# Designing a minibinder against the C repressor

Target, the C repressor: MLTTRCAPDTSLRFMSDGVTSIHKGRQPKRPHYVREWAEQRGMRAVDLAIELDVDKSVVSRWFSGSTPSEESQAKLAAFFGCEPESLFRHPDDDWLAKFFKDRERDEVERIKSTLETAFPRKAVGQTGS

Starting binder: SSEEEEFLKELIEIVEDLAEDYKGNPELIKLFEEFKKAKNSEDKRRAAIKVFRFIFEYIEENQ

The predicted pose of the binder on its target:
Amino acid sequence: MLTTRCAPDTSLRFMSDGVTSIHKGRQPKRPHYVREWAEQRGMRAVDLAIELDVDKSVVSRWFSGSTPSEESQAKLAAFFGCEPESLFRHPDDDWLAKFFKDRERDEVERIKSTLETAFPRKAVGQTGS
Amino acid sequence: SSEEEEFLKELIEIVEDLAEDYKGNPELIKLFEEFKKAKNSEDKRRAAIKVFRFIFEYIEENQ
């Protein structure tokens, strides 16, 4: 006279010890910034979908965090004028990284010096007059 | 990355000083407002980068 009540407990048991609790955090790679790249151009999901000739639902999923396929990454990068890897970096961060990548350390220091001369940060003139 | 972080810290200090009472280019005013509205360090960093980029490109054009 054994009734069938076992199904619920079985599901939870294998998870408690198994891979789930320990390794499920391994799948999330990198957030991407496709929405931010589009926003920099004033584009909504529907606008980007039209430009790339894809369904709006695909773009909406990207904006919600879904990772574009490698082919879509290439299309997005070509449209935005960047590399596929740039999509995984905020557009502002990507610009700064490229700024440093193209320049020697001494040049960066000179640019910083020029900025400080034009916009001195230590002019704390208190009552200034 | 360590050099970038140091640059960003100094940049943020410069932008804080300028944002207080800058009155000039309308686009730069908008960027300073964005910087002042930033609620966390990431947003503040990015707003400062936008300011730097604008000024850098402006200066480069007028060299």

All structures and outcomes here are computed predictions, and none comes from a laboratory measurement.

## Variant 1

Problem: How does the starting binder fare with Glu3Met, Glu4Met and Phe7Leu in helix 1, plus Glu57Ala in helix 3?

Solution: It scores far below the start, which remains the running best. Met3 loses a salt bridge to the target's Arg105, Met4 shifts from target Phe100 to Leu96, and the smaller Leu7 keeps target Phe100 but not Lys112. Ala57 gives up only a faint touch on target Trp95. No single mutation can be blamed.

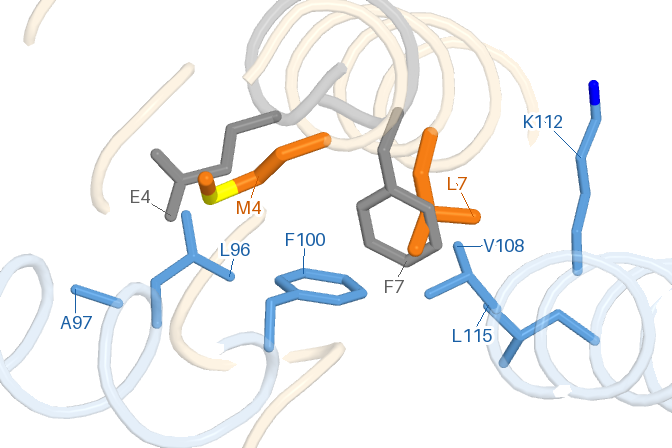
Phe7Leu and Glu4Met near target Leu96, Phe100 and Lys112, with old side chains gray, new ones orange and target residues blue. Throughout, dashed lines are the polar contacts of just the one model drawn; the text goes by what most predictions agree on, which may be fewer bonds.

## Variant 2

Problem: What happens with Glu4Gln and Glu10Asp in helix 1, and Phe52Trp and Ile59Lys in helix 3?

Solution: The variant ranks far lower, although its contacts look reasonable. Gln4 still meets target Phe100, Lys59 reaches target Thr114, and Asp10 trades an unfavorable approach to target Glu116 for a salt bridge with Lys112. The bulkier Trp52 gains target Lys112 but loses Leu96, so it may fit the hydrophobic surface poorly, though its effect is not isolated.

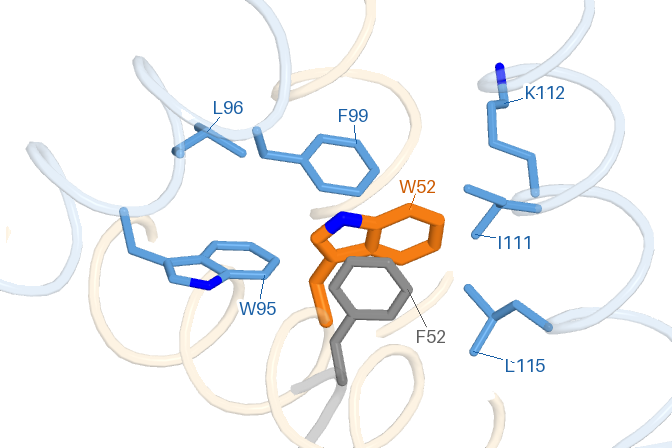
Phe52Trp among target Trp95, Leu96, Phe99, Ile111, Lys112 and Leu115.

## Variant 3

Problem: What does Glu4Gly do alone?

Solution: It is predicted to be harmful. The binder's Glu4 rests against target Phe100, whereas glycine, lacking a side chain, only grazes it. Lost packing and glycine's tendency to loosen helices are both plausible causes.

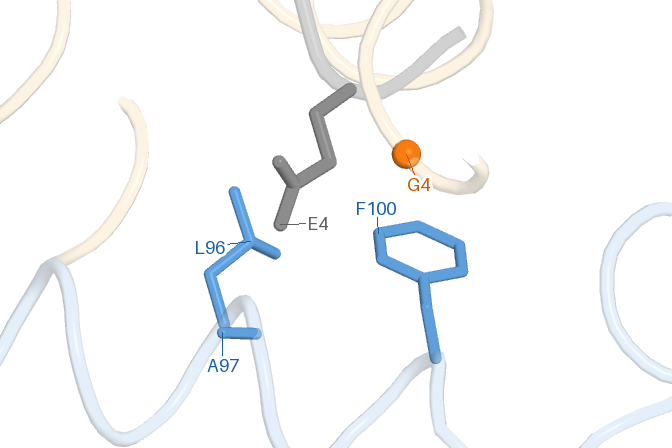
Glu4Gly beside target Leu96, Ala97 and Phe100.

## Variant 4

Problem: How does Glu4Met compare when made alone?

Solution: It scores level with the running best and is not kept. Methionine preserves the contact with target Phe100 and adds Leu96 and Ala97, to no evident benefit. Position 4 seems to need some side chain against Phe100, but not a negative charge.

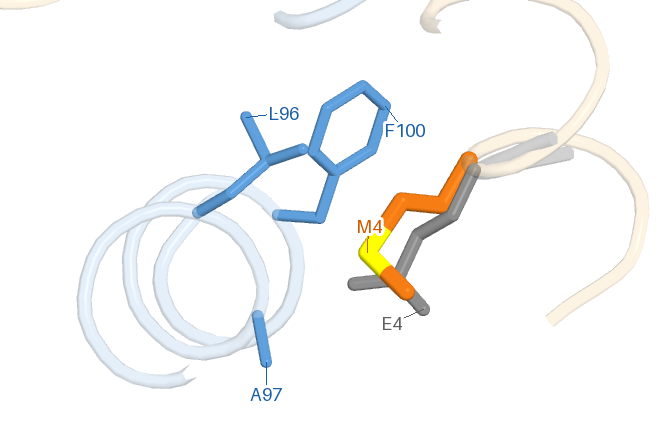
Glu4Met beside target Leu96, Ala97 and Phe100.

## Variant 5

Problem: Where does the binder rank with Ile14Met in helix 1 and Arg46Met, Lys50Tyr and Phe52Leu in helix 3?

Solution: It ranks far lower, and no reliable complex is predicted. In the running best, Ile14 touches target Arg121, Arg46 and Lys50 face the target's acidic Asp92 and Asp93, and Phe52 covers a broad hydrophobic patch. Removing positive charge and shrinking position 52 could each contribute.

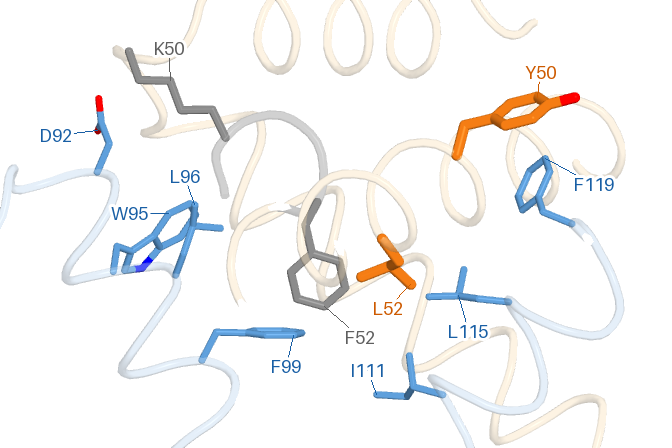
Phe52Leu and Lys50Tyr with target Asp92, Trp95, Leu96, Phe99 and Leu115.

## Variant 6

Problem: What is the effect of Asp17Trp and Leu18Asp in helix 1, with Arg53Leu and Glu60Asp in helix 3?

Solution: The set is predicted to be very harmful, leaving the binder's placement uncertain. Beforehand, Leu18 lies against target Phe119 and Arg53 against target Trp95, while Asp17 and Glu60 make little or no contact. Putting a charge where leucine meets an aromatic ring is one possible cause.

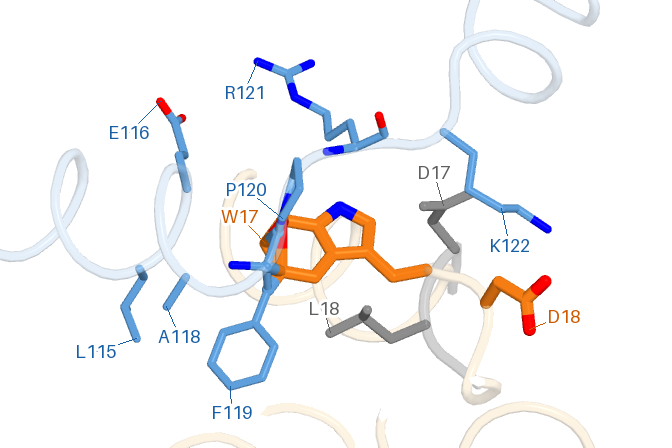
Asp17Trp and Leu18Asp near target Phe119, Pro120 and Arg121.

## Variant 7

Problem: How does the binder respond to Phe56Gln in helix 3?

Solution: It scores far below the running best. Phe56 contacts the target's Trp95, Phe99, Arg103 and Ile111, and glutamine retains only Trp95 and Phe99. A polar amide is probably a poor substitute for a large ring on this mostly nonpolar surface.

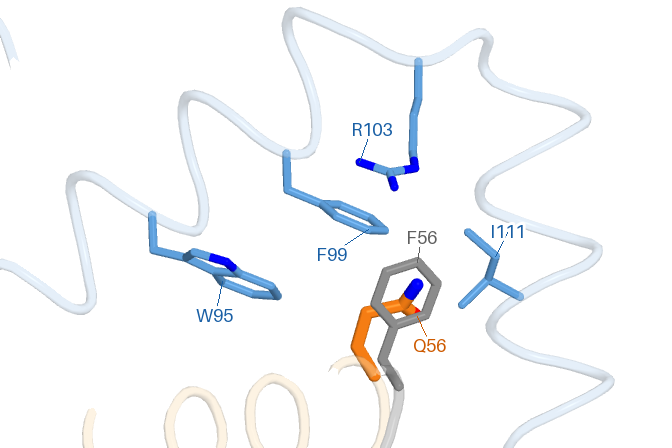
Phe56Gln beside target Trp95, Phe99, Arg103 and Ile111.

## Variant 8

Problem: What follows from Phe7Tyr and Glu10Leu in helix 1, with Arg53Val and Ile59Val in helix 3?

Solution: The variant ranks far lower, with no trustworthy docking arrangement. Originally, Phe7 meets target Phe100 and Lys112, Glu10 meets target Arg121, Arg53 meets target Trp95, and Ile59 has no lasting contact. Leu10 removes a negative charge near target Glu116, but any benefit is outweighed, and the cause remains unresolved.

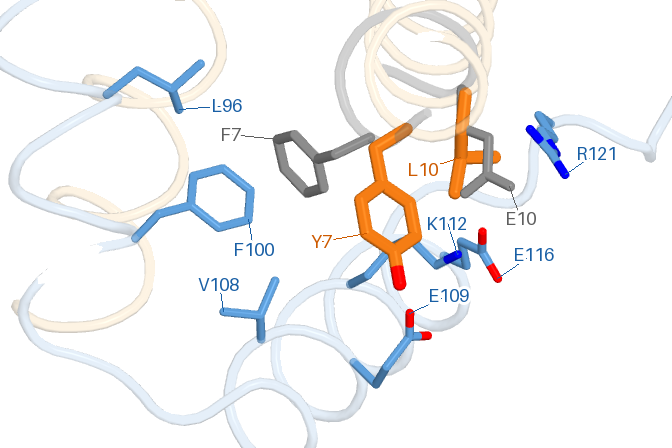
Phe7Tyr and Glu10Leu, laid onto the earlier design's pose, near target Phe100, Lys112, Glu116 and Arg121.

## Variant 9

Problem: What does Phe52Met do by itself?

Solution: This mutation is predicted to be very harmful. The binder's Phe52 spans target Trp95, Leu96, Phe99, Ile111 and Leu115, while methionine reaches only Trp95 and Leu96. Since the leucine and tryptophan variants also rank far lower, albeit with other mutations, phenylalanine's particular size and shape seem to matter.

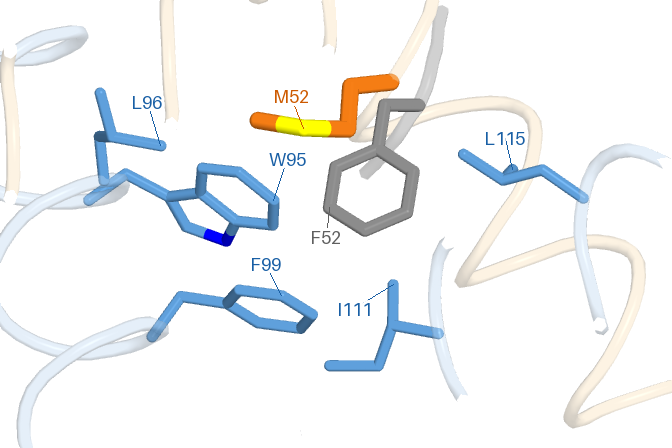
Phe52Met among target Trp95, Leu96, Phe99, Ile111 and Leu115.

## Variant 10

Problem: How does Ile49Arg in helix 3 fare?

Solution: It scores far below the running best, and the prediction settles on no dependable pose. The binder's Ile49 nestles against target Asp92, Trp95 and Leu96. Arginine might pair with the aspartate, but a long, charged side chain probably cannot replace compact hydrophobic packing against the other two.

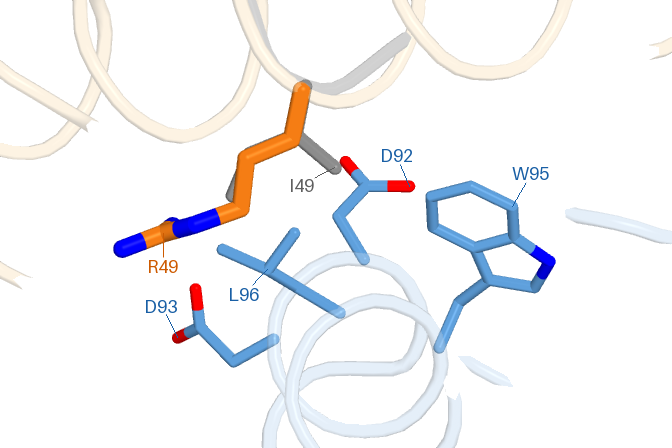
Ile49Arg, laid onto the earlier design's pose, near target Asp92, Asp93, Trp95 and Leu96.

## Variant 11

Problem: What results from combining Glu3Gln, Glu4Asp, Lys50Leu and Phe56Met?

Solution: The combination ranks lower. Gln3 exchanges the salt bridge to target Arg105 for contact with Val108. Asp4 still touches target Phe100, and Leu50 touches target Asp92 without offering a complementary charge. Met56 keeps only target Phe99. The drop is smaller than with Phe56Gln, hinting that a nonpolar replacement is better tolerated, though the other mutations blur the comparison.

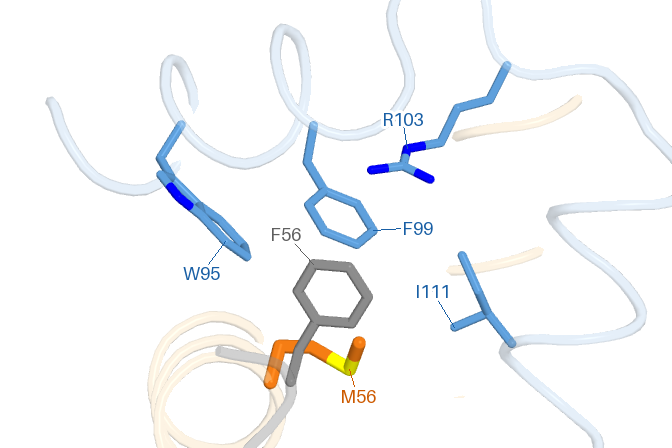
Phe56Met beside target Trp95, Phe99, Arg103 and Ile111.

## Variant 12

Problem: What is the effect of Arg46His in helix 3?

Solution: It is predicted to be helpful, and this variant becomes the running best. Histidine keeps arginine's contacts with target His90 and Asp92, and replaces the salt bridge to Asp93 with a hydrogen bond. A compact polar ring may seat the helix better. Elsewhere, binder Tyr22 and Leu28 reach target Phe119, and Glu10 no longer crowds target Glu116. Those shifts also accompany Glu4Gly, however, so they cannot alone explain the gain.

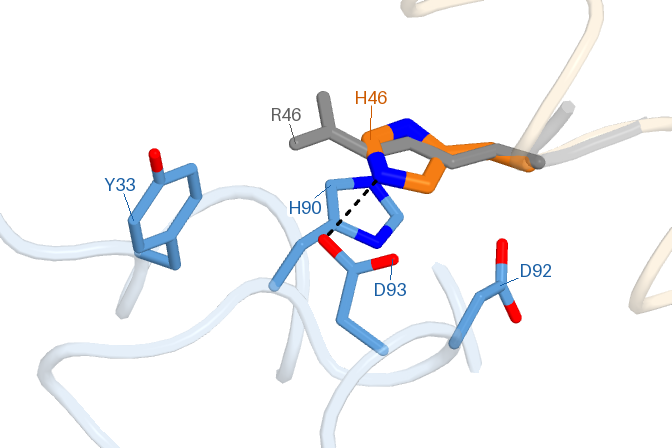
Arg46His beside target His90, Asp92 and Asp93.

## Variant 13

Problem: With His46 in place, what does Asp21Gly do in the loop after helix 1?

Solution: The mutation is predicted to be harmless, but brings no gain and is not kept. Neither residue makes lasting contact with the target, and loops usually accommodate glycine more readily than helices do.

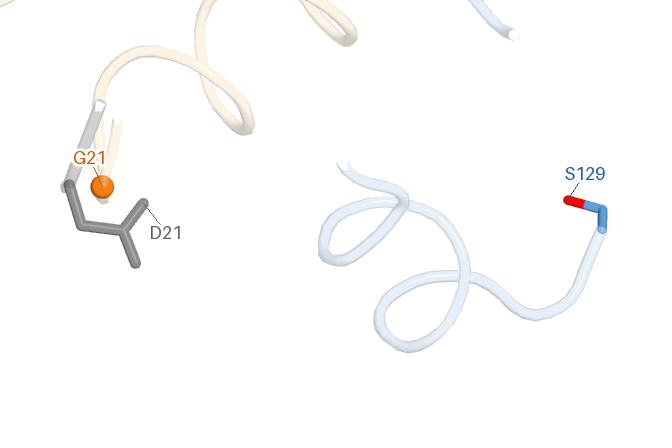
Asp21Gly with target Ser129.

## Variant 14

Problem: How does Arg53Phe in helix 3 compare with the running best?

Solution: It ranks far lower. Both side chains lie against target Trp95, and binder Glu10 again approaches the like-charged target Glu116. These contacts do not explain so large a drop. Arginine's charge or flexibility may matter, which fits the low-ranking combinations containing leucine or valine here.

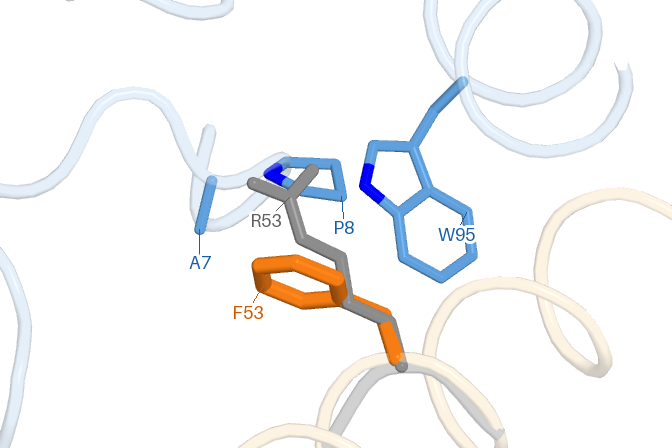
Arg53Phe, with the old binder laid onto the new pose, near target Ala7, Pro8 and Trp95.

## Variant 15

Problem: What happens with Lys30Arg and Glu34Asp in helix 2, and Ile55Met and Ile59Met in helix 3?

Solution: The variant scores above the running best and replaces it, so all four mutations carry forward. Positions 30 and 34 stay off the interface. Met55 preserves contact with target Leu115 and Phe119, while Met59 moves from target Thr114 to Leu115, Ala118 and Phe119. Binder Lys50 also gains a salt bridge to target Asp92. Flexible methionines plausibly cover the hydrophobic patch better, but no mutation earns individual credit.

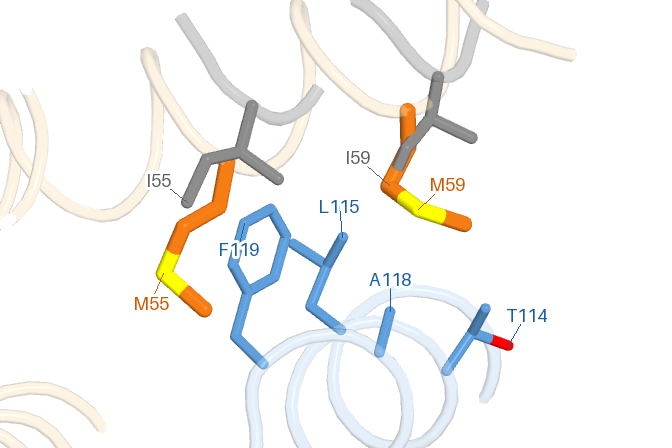
Ile59Met and Ile55Met near target Thr114, Leu115, Ala118 and Phe119.

## Variant 16

Problem: How does the binder fare with Phe56Tyr and the reversions Arg30Lys, His46Arg and Met55Ile?

Solution: It scores far below the running best. Tyr56 gains a hydrogen bond to target Arg103 but loses Trp95. Arg46 regains its salt bridge to target Asp93, Ile55 keeps the same partners, and Lys30 makes no lasting contact. Elsewhere, salt bridges from binder Asp17 to target Arg121 and binder Arg45 to target Asp93 disappear. Undoing the helpful His46 probably contributes, so tyrosine cannot take all the blame.

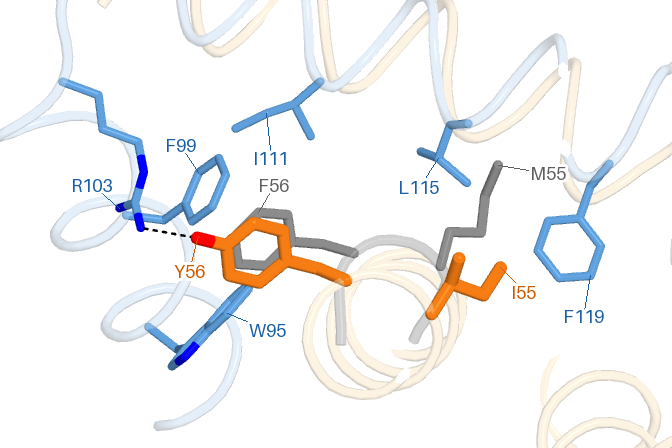
Phe56Tyr and Met55Ile near target Trp95, Phe99, Arg103, Leu115 and Phe119.

## Variant 17

Problem: What does Lys50Arg do in helix 3?

Solution: The rank is essentially unchanged, and lysine stays. Both residues lie against target Asp92 and form a salt bridge with it, suggesting that either long, positive side chain serves.

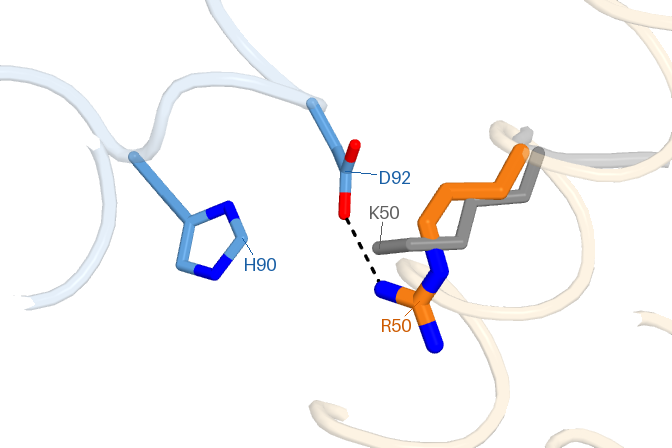
Lys50Arg beside target His90 and Asp92.

## Variant 18

Problem: What is the effect of Glu57Gln in helix 3?

Solution: It is predicted to be harmless, scoring about level with the running best, and is not adopted. The binder's Glu57 only brushes target Trp95 and glutamine makes no persistent contact, so little seems to depend on this charge.

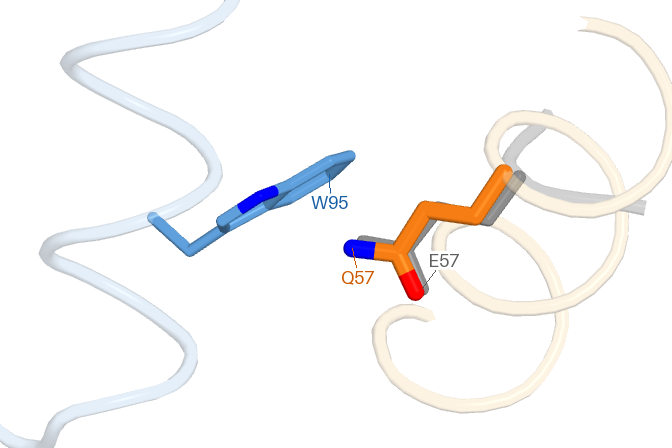
Glu57Gln near target Trp95.

## The final design

Variant 15 is the best overall and ranks far higher than the start, with a confidently predicted interface. It carries Lys30Arg, Glu34Asp, Arg46His, Ile55Met and Ile59Met.

Final binder: SSEEEEFLKELIEIVEDLAEDYKGNPELIRLFEDFKKAKNSEDKRHAAIKVFRFMFEYMEENQ

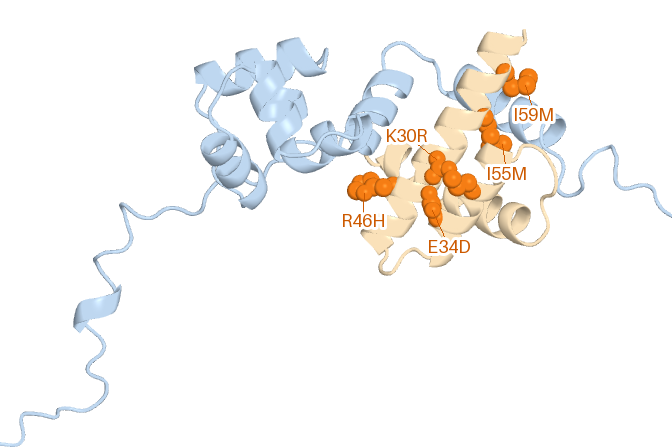
The whole final complex, with the target pale blue, the binder pale orange and side chains that differ from the start as orange spheres.

## What the target wants

The predictions favor a hydrophobic face on binder helix 3, with Ile49, Phe52 and Phe56 together covering target Trp95, Leu96, Phe99, Ile111 and Leu115. Arg53 is worth keeping beside target Trp95. Methionines at 55 and 59 extend this face toward target Phe119, though their support comes from a combined variant.

At the target's acidic Asp92 and Asp93, the predictions favor histidine at binder position 46 and accept lysine or arginine at 50. On helix 1, glutamate or methionine at 4 suits target Phe100, alongside the retained Phe7. Binder Glu10 and Asp17 form modelled salt bridges with target Lys112 and Arg121, respectively.

The mutations to avoid, by these predictions, are glycine at 4, arginine at 49, methionine at 52, phenylalanine at 53 and glutamine at 56. More broadly, they argue against trading well-fitted hydrophobic packing for a possible salt bridge or hydrogen bond.